Engineer: The target is UPF0235 protein HY699_03725 from a Deltaproteobacteria bacterium.

Target sequence: MSTGFLTTTPGTVRVRIRLQPRASHNRIVGWHGQALKAQVTAPPVEGEANAALVRLVARAVELPPSAVRVVGGAKSREKLVEIETVSPADVAAQLERLAGGAVRVDKPEGPD

Starting nanobody, numbered sequentially along the chain: QVQLQESGGGVVGPGGSLRLACAFSGRIAEPIIAAWFRQTPGEERDFVAAIMISDGKTSYGDFVEGRFTITRDNAKNTVNLQMNFLKPEDTADYYCAARIKLWDGPRETYWGQGTQVTVSS

Modelled complex:
């Protein structure tokens, strides 16, 4: 199944991400065009920003970082990220909810 | 070259059981995830079940309702789908798919050619 910015295949989800490094917070911001906008506090050094993005995405979909990898755009702010999972439809739905602002990822504050 | 070969399809009465197998052949370094899908003519493929090879974690489509079990048989290098309490609605072509790390190449997804399951009413 494909929704333009997400593609699911057996065992995988691929998501197009526009990465903003050196941000104030690590968070999934929302859809921007045909990409998911993500912010990381890491500097715009390729290895550091990519590693921070992997950790952010893994936490967002509740999977280990080893399930997530940057598979395209390694030297670009426009990334293609791949997530390996037995439940691609569930992960895709999680990413859609995050993009719509229904679930906070980076910081659950105390009682709200 | 990687090949996935399904077997075990056939005709069975309602309430019956079948065991599908997906055999891997070719030069692979590591299977990562294996899955079963099913399709009736004119419909999209429906997810049936998946297994993560590294830890055995599984996932099932809602319509399975505990009737099917996906397992890995390391000795035979197969991934199997045990299907119990079959209903006419389970009639479909069943496809094996796998995410595989090739020996010295990237991770890729492969599909088998399908095996027909018919549950006669």
């Amino acid at each position: 199944m494909s929704t333009g910015f997400l593609t699911t295949t057996p065992g995988t989800v691929r998501v197009r991400i526009r990465l903003q490094p050196r941000a104030s917070h690590n968070r999934i911001v929302g859809w921007h065009g045909q990409a998911l906008k993500a912010q990381v506090t890491a500097p715009p050094v390729e290895g550091e920003a990519n590693a921070a993005l992997v950790r952010l995405v893994a936490r967002a979909v509740e999977l280990p970082p080893s399930a997530v990898r940057v598979v395209g755009g390694a030297k670009s702010r426009e990334k293609l990220v791949e997530i390996e999972t037995v439940s691609p439809a569930d992960v895709a739905a999680q990413l859609e909810r995050l993009a719509g602002g229904a679930v906070r990822v980076d910081k659950p504050e105390g009682p709200d | 070259q990687v090949q996935l070969q399904e077997s075990g399809g056939g005709v069975v009465g309602p309430g019956g059981s079948l065991r599908l197998a997906c055999a891997f052949s070719g030069r692979i370094a590591e299977p990562i995830i294996a899955a079963w899908f099913r399709q009736t003519p004119g419909e999209e493929r429906d997810f049936v079940a998946a297994i993560m090879i590294s830890d055995g974690k599984t996932s099932y489509g809602d319509f399975v309702e505990g009737r099917f079990t996906i397992t890995r048989d390391n000795a035979k290098n197969t991934v199997n789908l045990q299907m119990n309490f079959l209903k006419p609605e389970d009639t479909a072509d069943y496809y094996c798919a796998a995410r595989i790390k090739l020996w010295d190449g990237p991770r890729e997804t492969y599909w088998g050619q399908g095996t027909q399951v018919t549950v006669s009413s």

Analyst: All structures and binding changes here are computed predictions, not experimental observations.

Engineer: What does A29S do? The binder's A29, in CDR1, has no lasting contact with the target.

Analyst: Predicted affinity is about the same. Serine makes no lasting contact either, so its hydroxyl probably has nothing to engage. The starting design stays.

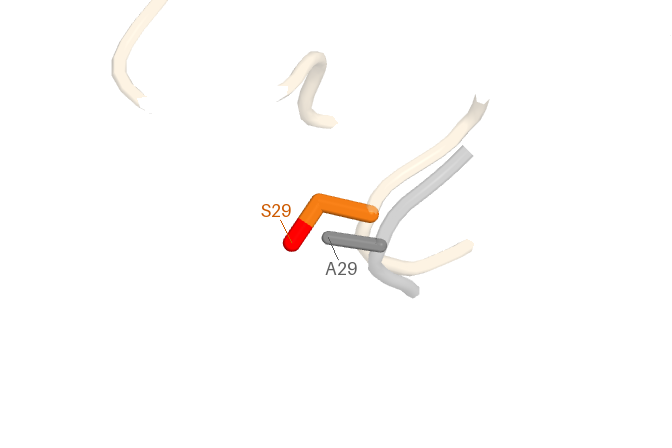
A29S with no target residue nearby; close-ups show old side chains in gray, new ones in orange and target residues in blue. Here and below, any dashes link polar atoms that lie close in one sampled model; only those that persist from model to model count as bonds in the text.

Engineer: And P106R? That CDR3 proline also lacks a steady partner on the target.

Analyst: It is computed to be favorable and becomes the best design so far. The arginine forms no steady contact, so the contacts don't explain the gain. Removing proline's backbone constraint might help the loop settle.

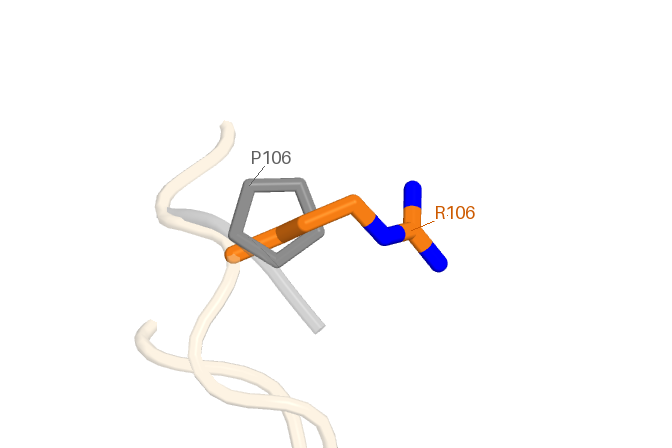
P106R, with no target residue close enough to draw.

Engineer: With R106 kept, what about K57Q? The CDR2 lysine rests against the target's V86.

Analyst: The swap is predicted to be harmless, but brings no gain and isn't kept. The binder adopts a different pose, with Q57 against the target's P65 and hydrogen-bonded to S66, including its backbone. These contacts may make up for the old ones.

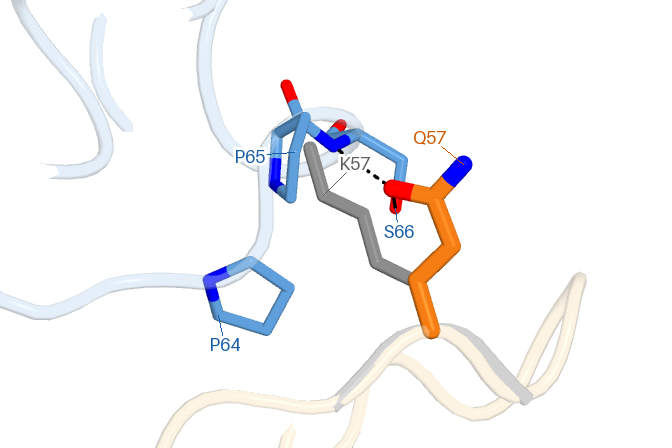
K57Q in the mutant's pose, with target residues P64, P65 and S66.

Engineer: How does I33T+M52Y fare? I33 in CDR1 lies against the target's G11, E84 and T85, while M52 in CDR2 grazes E84, T85 and V86.

Analyst: The pair is predicted to destabilize the complex greatly, and no reliable pose emerges. Threonine offers less nonpolar surface and tyrosine may crowd the site, but either swap could be responsible.

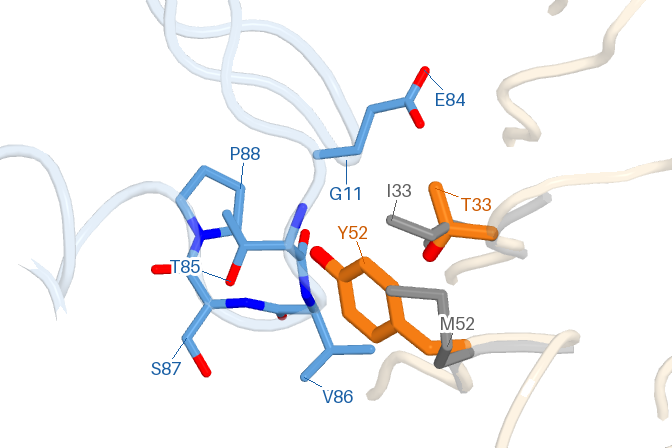
I33T+M52Y overlaid on the earlier pose, with target residues including G11, E84, T85 and V86.

Engineer: What about R99E? This CDR3 arginine leans on the target's T12 and forms salt bridges with E82 and E84, though it also sits near the positive R14.

Analyst: The mutant is expected to be a much weaker binder, with no trustworthy placement. Reversing the charge likely turns attraction to the target's glutamates into repulsion, outweighing any benefit near R14.

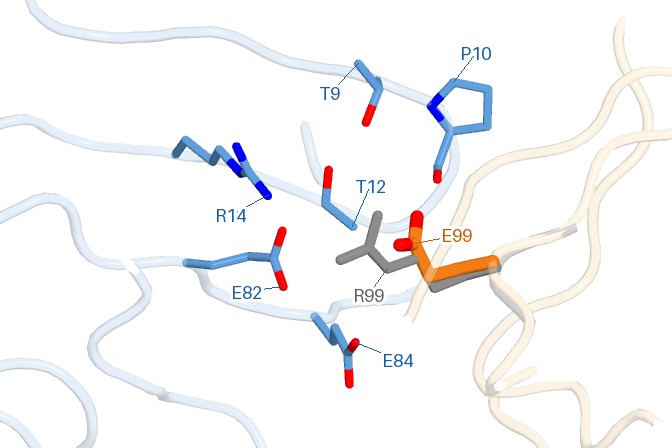
R99E overlaid on the earlier pose, with target residues including T12, R14, E82 and E84.

Engineer: And T58V+R99E? The binder's T58, in CDR2, only brushes the target's V86, while R99 holds those salt bridges.

Analyst: Predicted affinity is again far lower, and the pose is uncertain. R99E does that alone, so we learn only that valine at 58 doesn't rescue it.

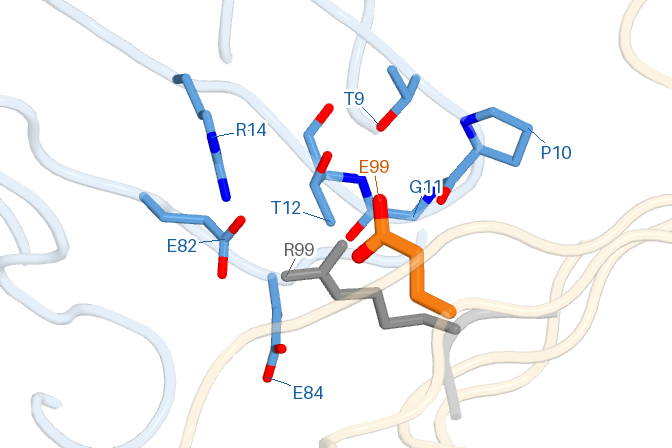
R99E in the T58V+R99E mutant, overlaid on the earlier pose, with target residues including R14, E82 and E84.

Engineer: What happens with A50L+R99H? A50 in CDR2 sits against the target's V86, and R99 reaches E82 and E84.

Analyst: This is computed to be highly unfavorable, leaving no dependable pose. Histidine is shorter than arginine and mostly uncharged, so it probably can't sustain the salt bridges. Leucine may also be too large at 50, and the effects can't be separated.

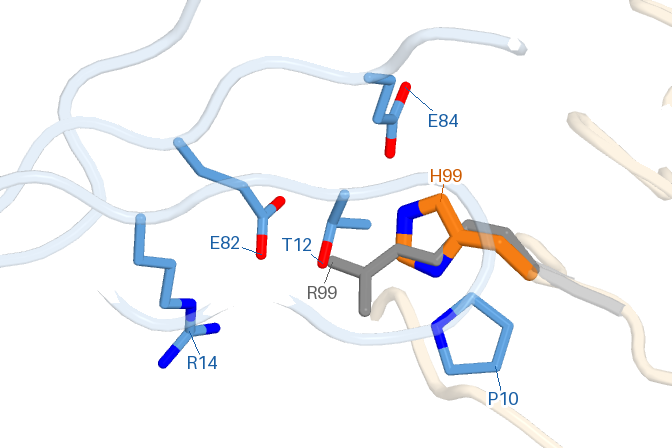
R99H in the A50L+R99H mutant, overlaid on the earlier pose, with target residues including E82 and E84.

Engineer: How about T58S+R107Y? T58 skims the target's V86. R107 in CDR3 lies against the target's R69, despite their like charges, and against E84, with which it forms a salt bridge.

Analyst: Together they are predicted to be very harmful. The pose changes, S58 just reaches the target's P64, and Y107 has no stable contact. Losing the salt bridge is a plausible cause, though neither swap is isolated.

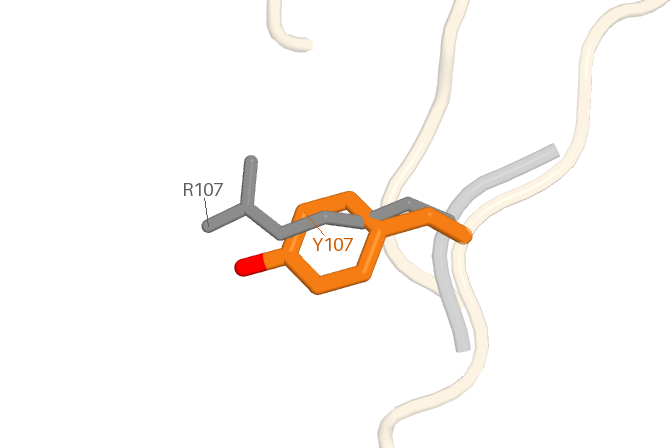
R107Y in the pose of the T58S+R107Y mutant, with no target residue close enough to draw.

Engineer: What does T58I+S59K do? Beside T58's light contact with the target's V86, the binder's S59 rests on V86 and hydrogen-bonds to S87.

Analyst: The pair is predicted to stabilize the complex, and joins P106R in the best design so far. I58 still only grazes V86. K59 lies along V86 and S87 and forms a salt bridge with D90, in a target helix. Lysine's reach and charge offer a likely explanation, but isoleucine may contribute too.

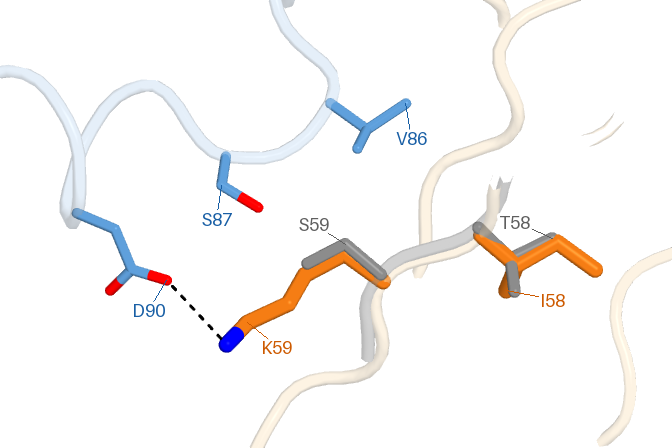
T58I+S59K with target residues V86, S87 and D90.

Engineer: From there, what about A50W+K59L? Both old residues touch the target's V86, and K59 also meets S87 and pairs with D90.

Analyst: Predicted affinity is much lower, with no convincing pose. Leucine can't form the salt bridge, and tryptophan may not fit where alanine does. This mutant can't tell us which matters more.

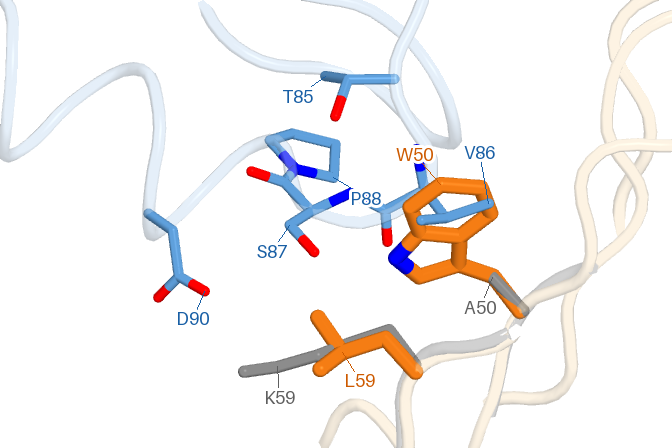
A50W+K59L overlaid on the earlier pose, with target residues including V86, S87 and D90.

Engineer: And I33R+M52T? I33 covers the target's G11, E84 and T85, and M52 lightly touches E84 through V86.

Analyst: A far weaker binder is expected, and its placement is unresolved. Although the target's E84 is nearby, a long, charged arginine may suit this spot less well than a compact nonpolar side chain. Shortening M52 could also cost something.

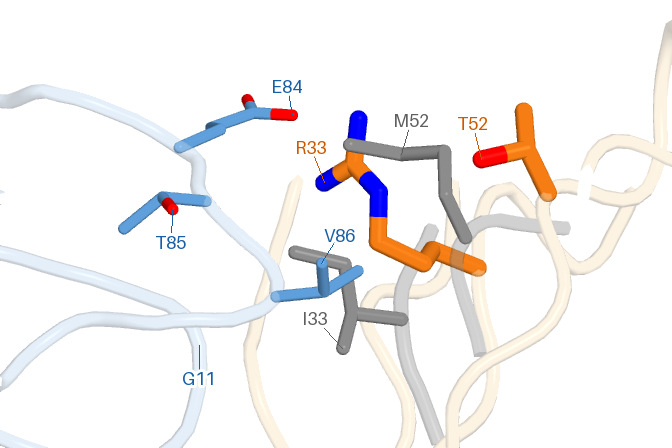
I33R+M52T with target residues G11, E84, T85 and V86.

Engineer: What about I58L, where the binder's isoleucine makes only glancing contact with the target's V86?

Analyst: It is computed to be neutral, so I58 stays. Leucine makes the same faint contact, suggesting that the exact branching matters little here.

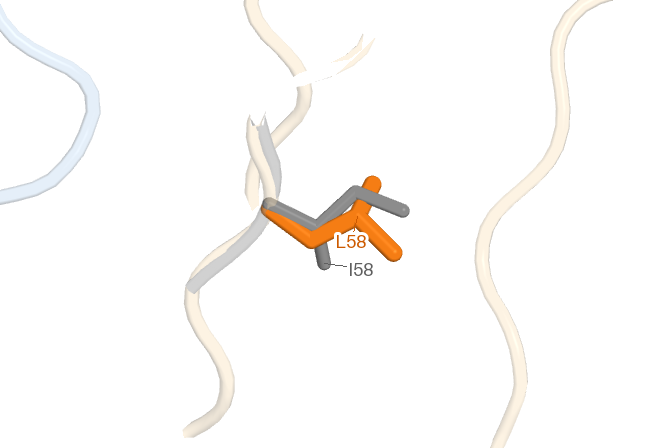
I58L, with no target residue close enough to draw.

Engineer: How does A50T+R107S fare? A50 meets the target's V86, while R107 lies against R69 and pairs with E84.

Analyst: These swaps are predicted to destabilize the complex severely, and no pose is well supported. Serine lacks arginine's reach and charge, while threonine adds a polar branch beside a nonpolar valine. Either could hurt.

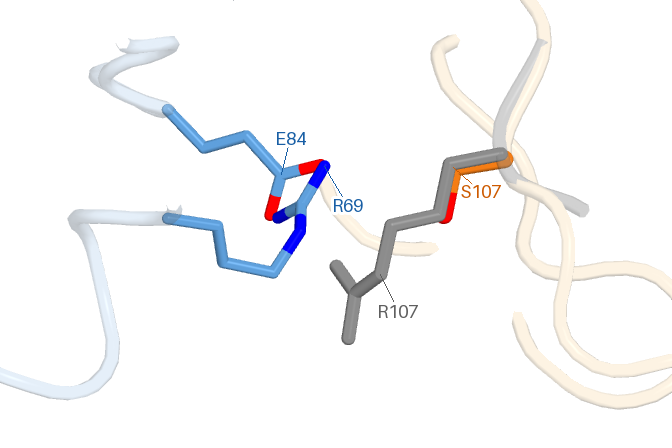
R107S in the A50T+R107S mutant, overlaid on the earlier pose, with target residues R69 and E84.

Engineer: And I33V+R107G? I33 touches the target's G11, E84 and T85, and R107 touches R69 and E84.

Analyst: The combination is computed to be strongly unfavorable. V33 keeps G11 but trades E84 and T85 for V86, and the binder's M52 now rests on T85. G107 holds no steady contact. Every replacement of R107 removes its positive charge, which points to the salt bridge, but each comes with another swap.

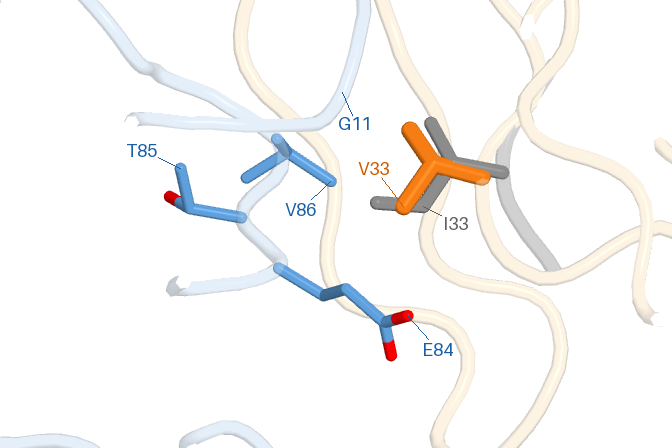
I33V in the I33V+R107G mutant, with target residues G11, E84, T85 and V86.

Engineer: What does I32H+A50I do? I32 in CDR1 leans on the target's E84, and A50 on V86.

Analyst: Predicted affinity is far lower. H32 hydrogen-bonds to E84 and I50 still meets V86. The binder's M52 settles against E84 and T85, while its I33 loses T85. Extra bulk at 50 may disturb the fit, though histidine could share the blame. A new hydrogen bond doesn't guarantee a gain.

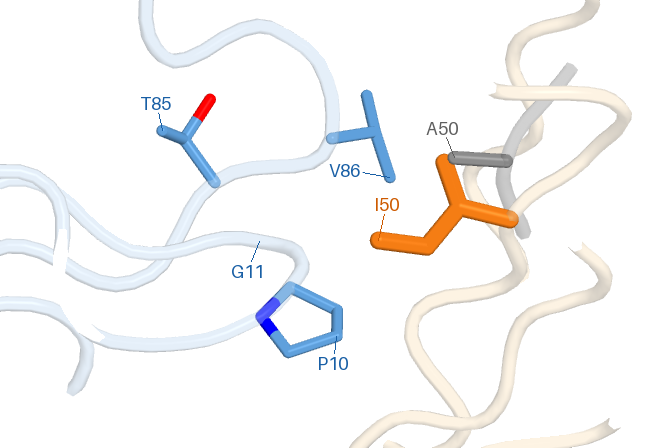
A50I in the I32H+A50I mutant, with target residues P10, G11, T85 and V86.

Engineer: What about A50W alone, replacing the alanine against the target's V86?

Analyst: It is predicted to be very harmful, and the binder finds no reliable pose. This swap is therefore damaging even with K59 intact. Space beside V86 is probably tight, consistent with the poor outcomes of all the mutants that enlarge A50.

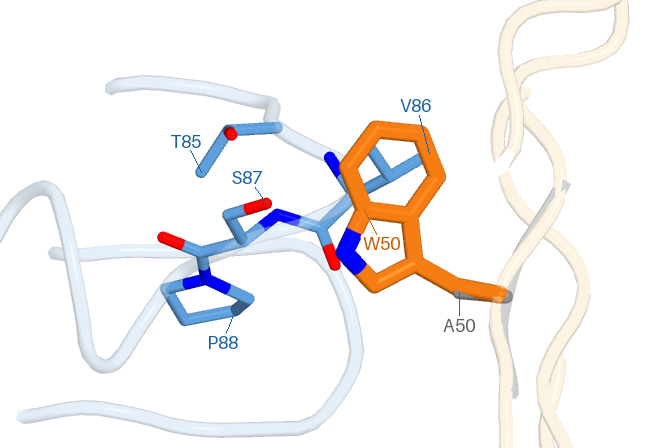
A50W overlaid on the earlier pose, with target residues T85, V86, S87 and P88.

Engineer: Which design is best overall?

Analyst: T58I+S59K+P106R is expected to be a much stronger binder than the start, with moderate confidence in the modelled interface.

Final sequence: QVQLQESGGGVVGPGGSLRLACAFSGRIAEPIIAAWFRQTPGEERDFVAAIMISDGKIKYGDFVEGRFTITRDNAKNTVNLQMNFLKPEDTADYYCAARIKLWDGRRETYWGQGTQVTVSS

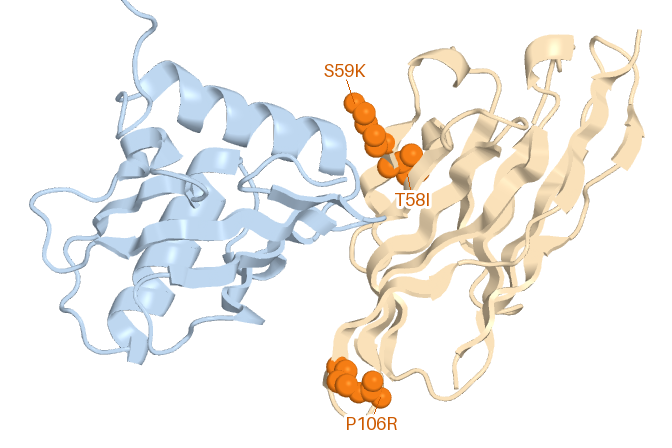
The final complex, with the target in pale blue, the binder in pale orange and side chains that differ from the start as orange spheres.

Engineer: So what does this target want from a binder?

Analyst: The predictions favor long, positive side chains facing its acidic residues: binder R99 for E82 and E84, R107 for E84, and K59 for D90. Only R99 is probed by a single swap.

They also favor close nonpolar packing, with binder I32 on the target's E84, I33 on G11, E84 and T85, and a small A50 on V86. The binder's F37, A97, T109 and W111 surround the target's P10, though none is varied. Arginine is preferred to proline at binder position 106 without a steady contact, while 29, 57 and 58 tolerate the single swaps tried.

The clearest things to avoid are a negative charge at 99 and a bulky residue at 50. Replacing I33, K59 or R107 also looks risky, on the evidence of paired swaps.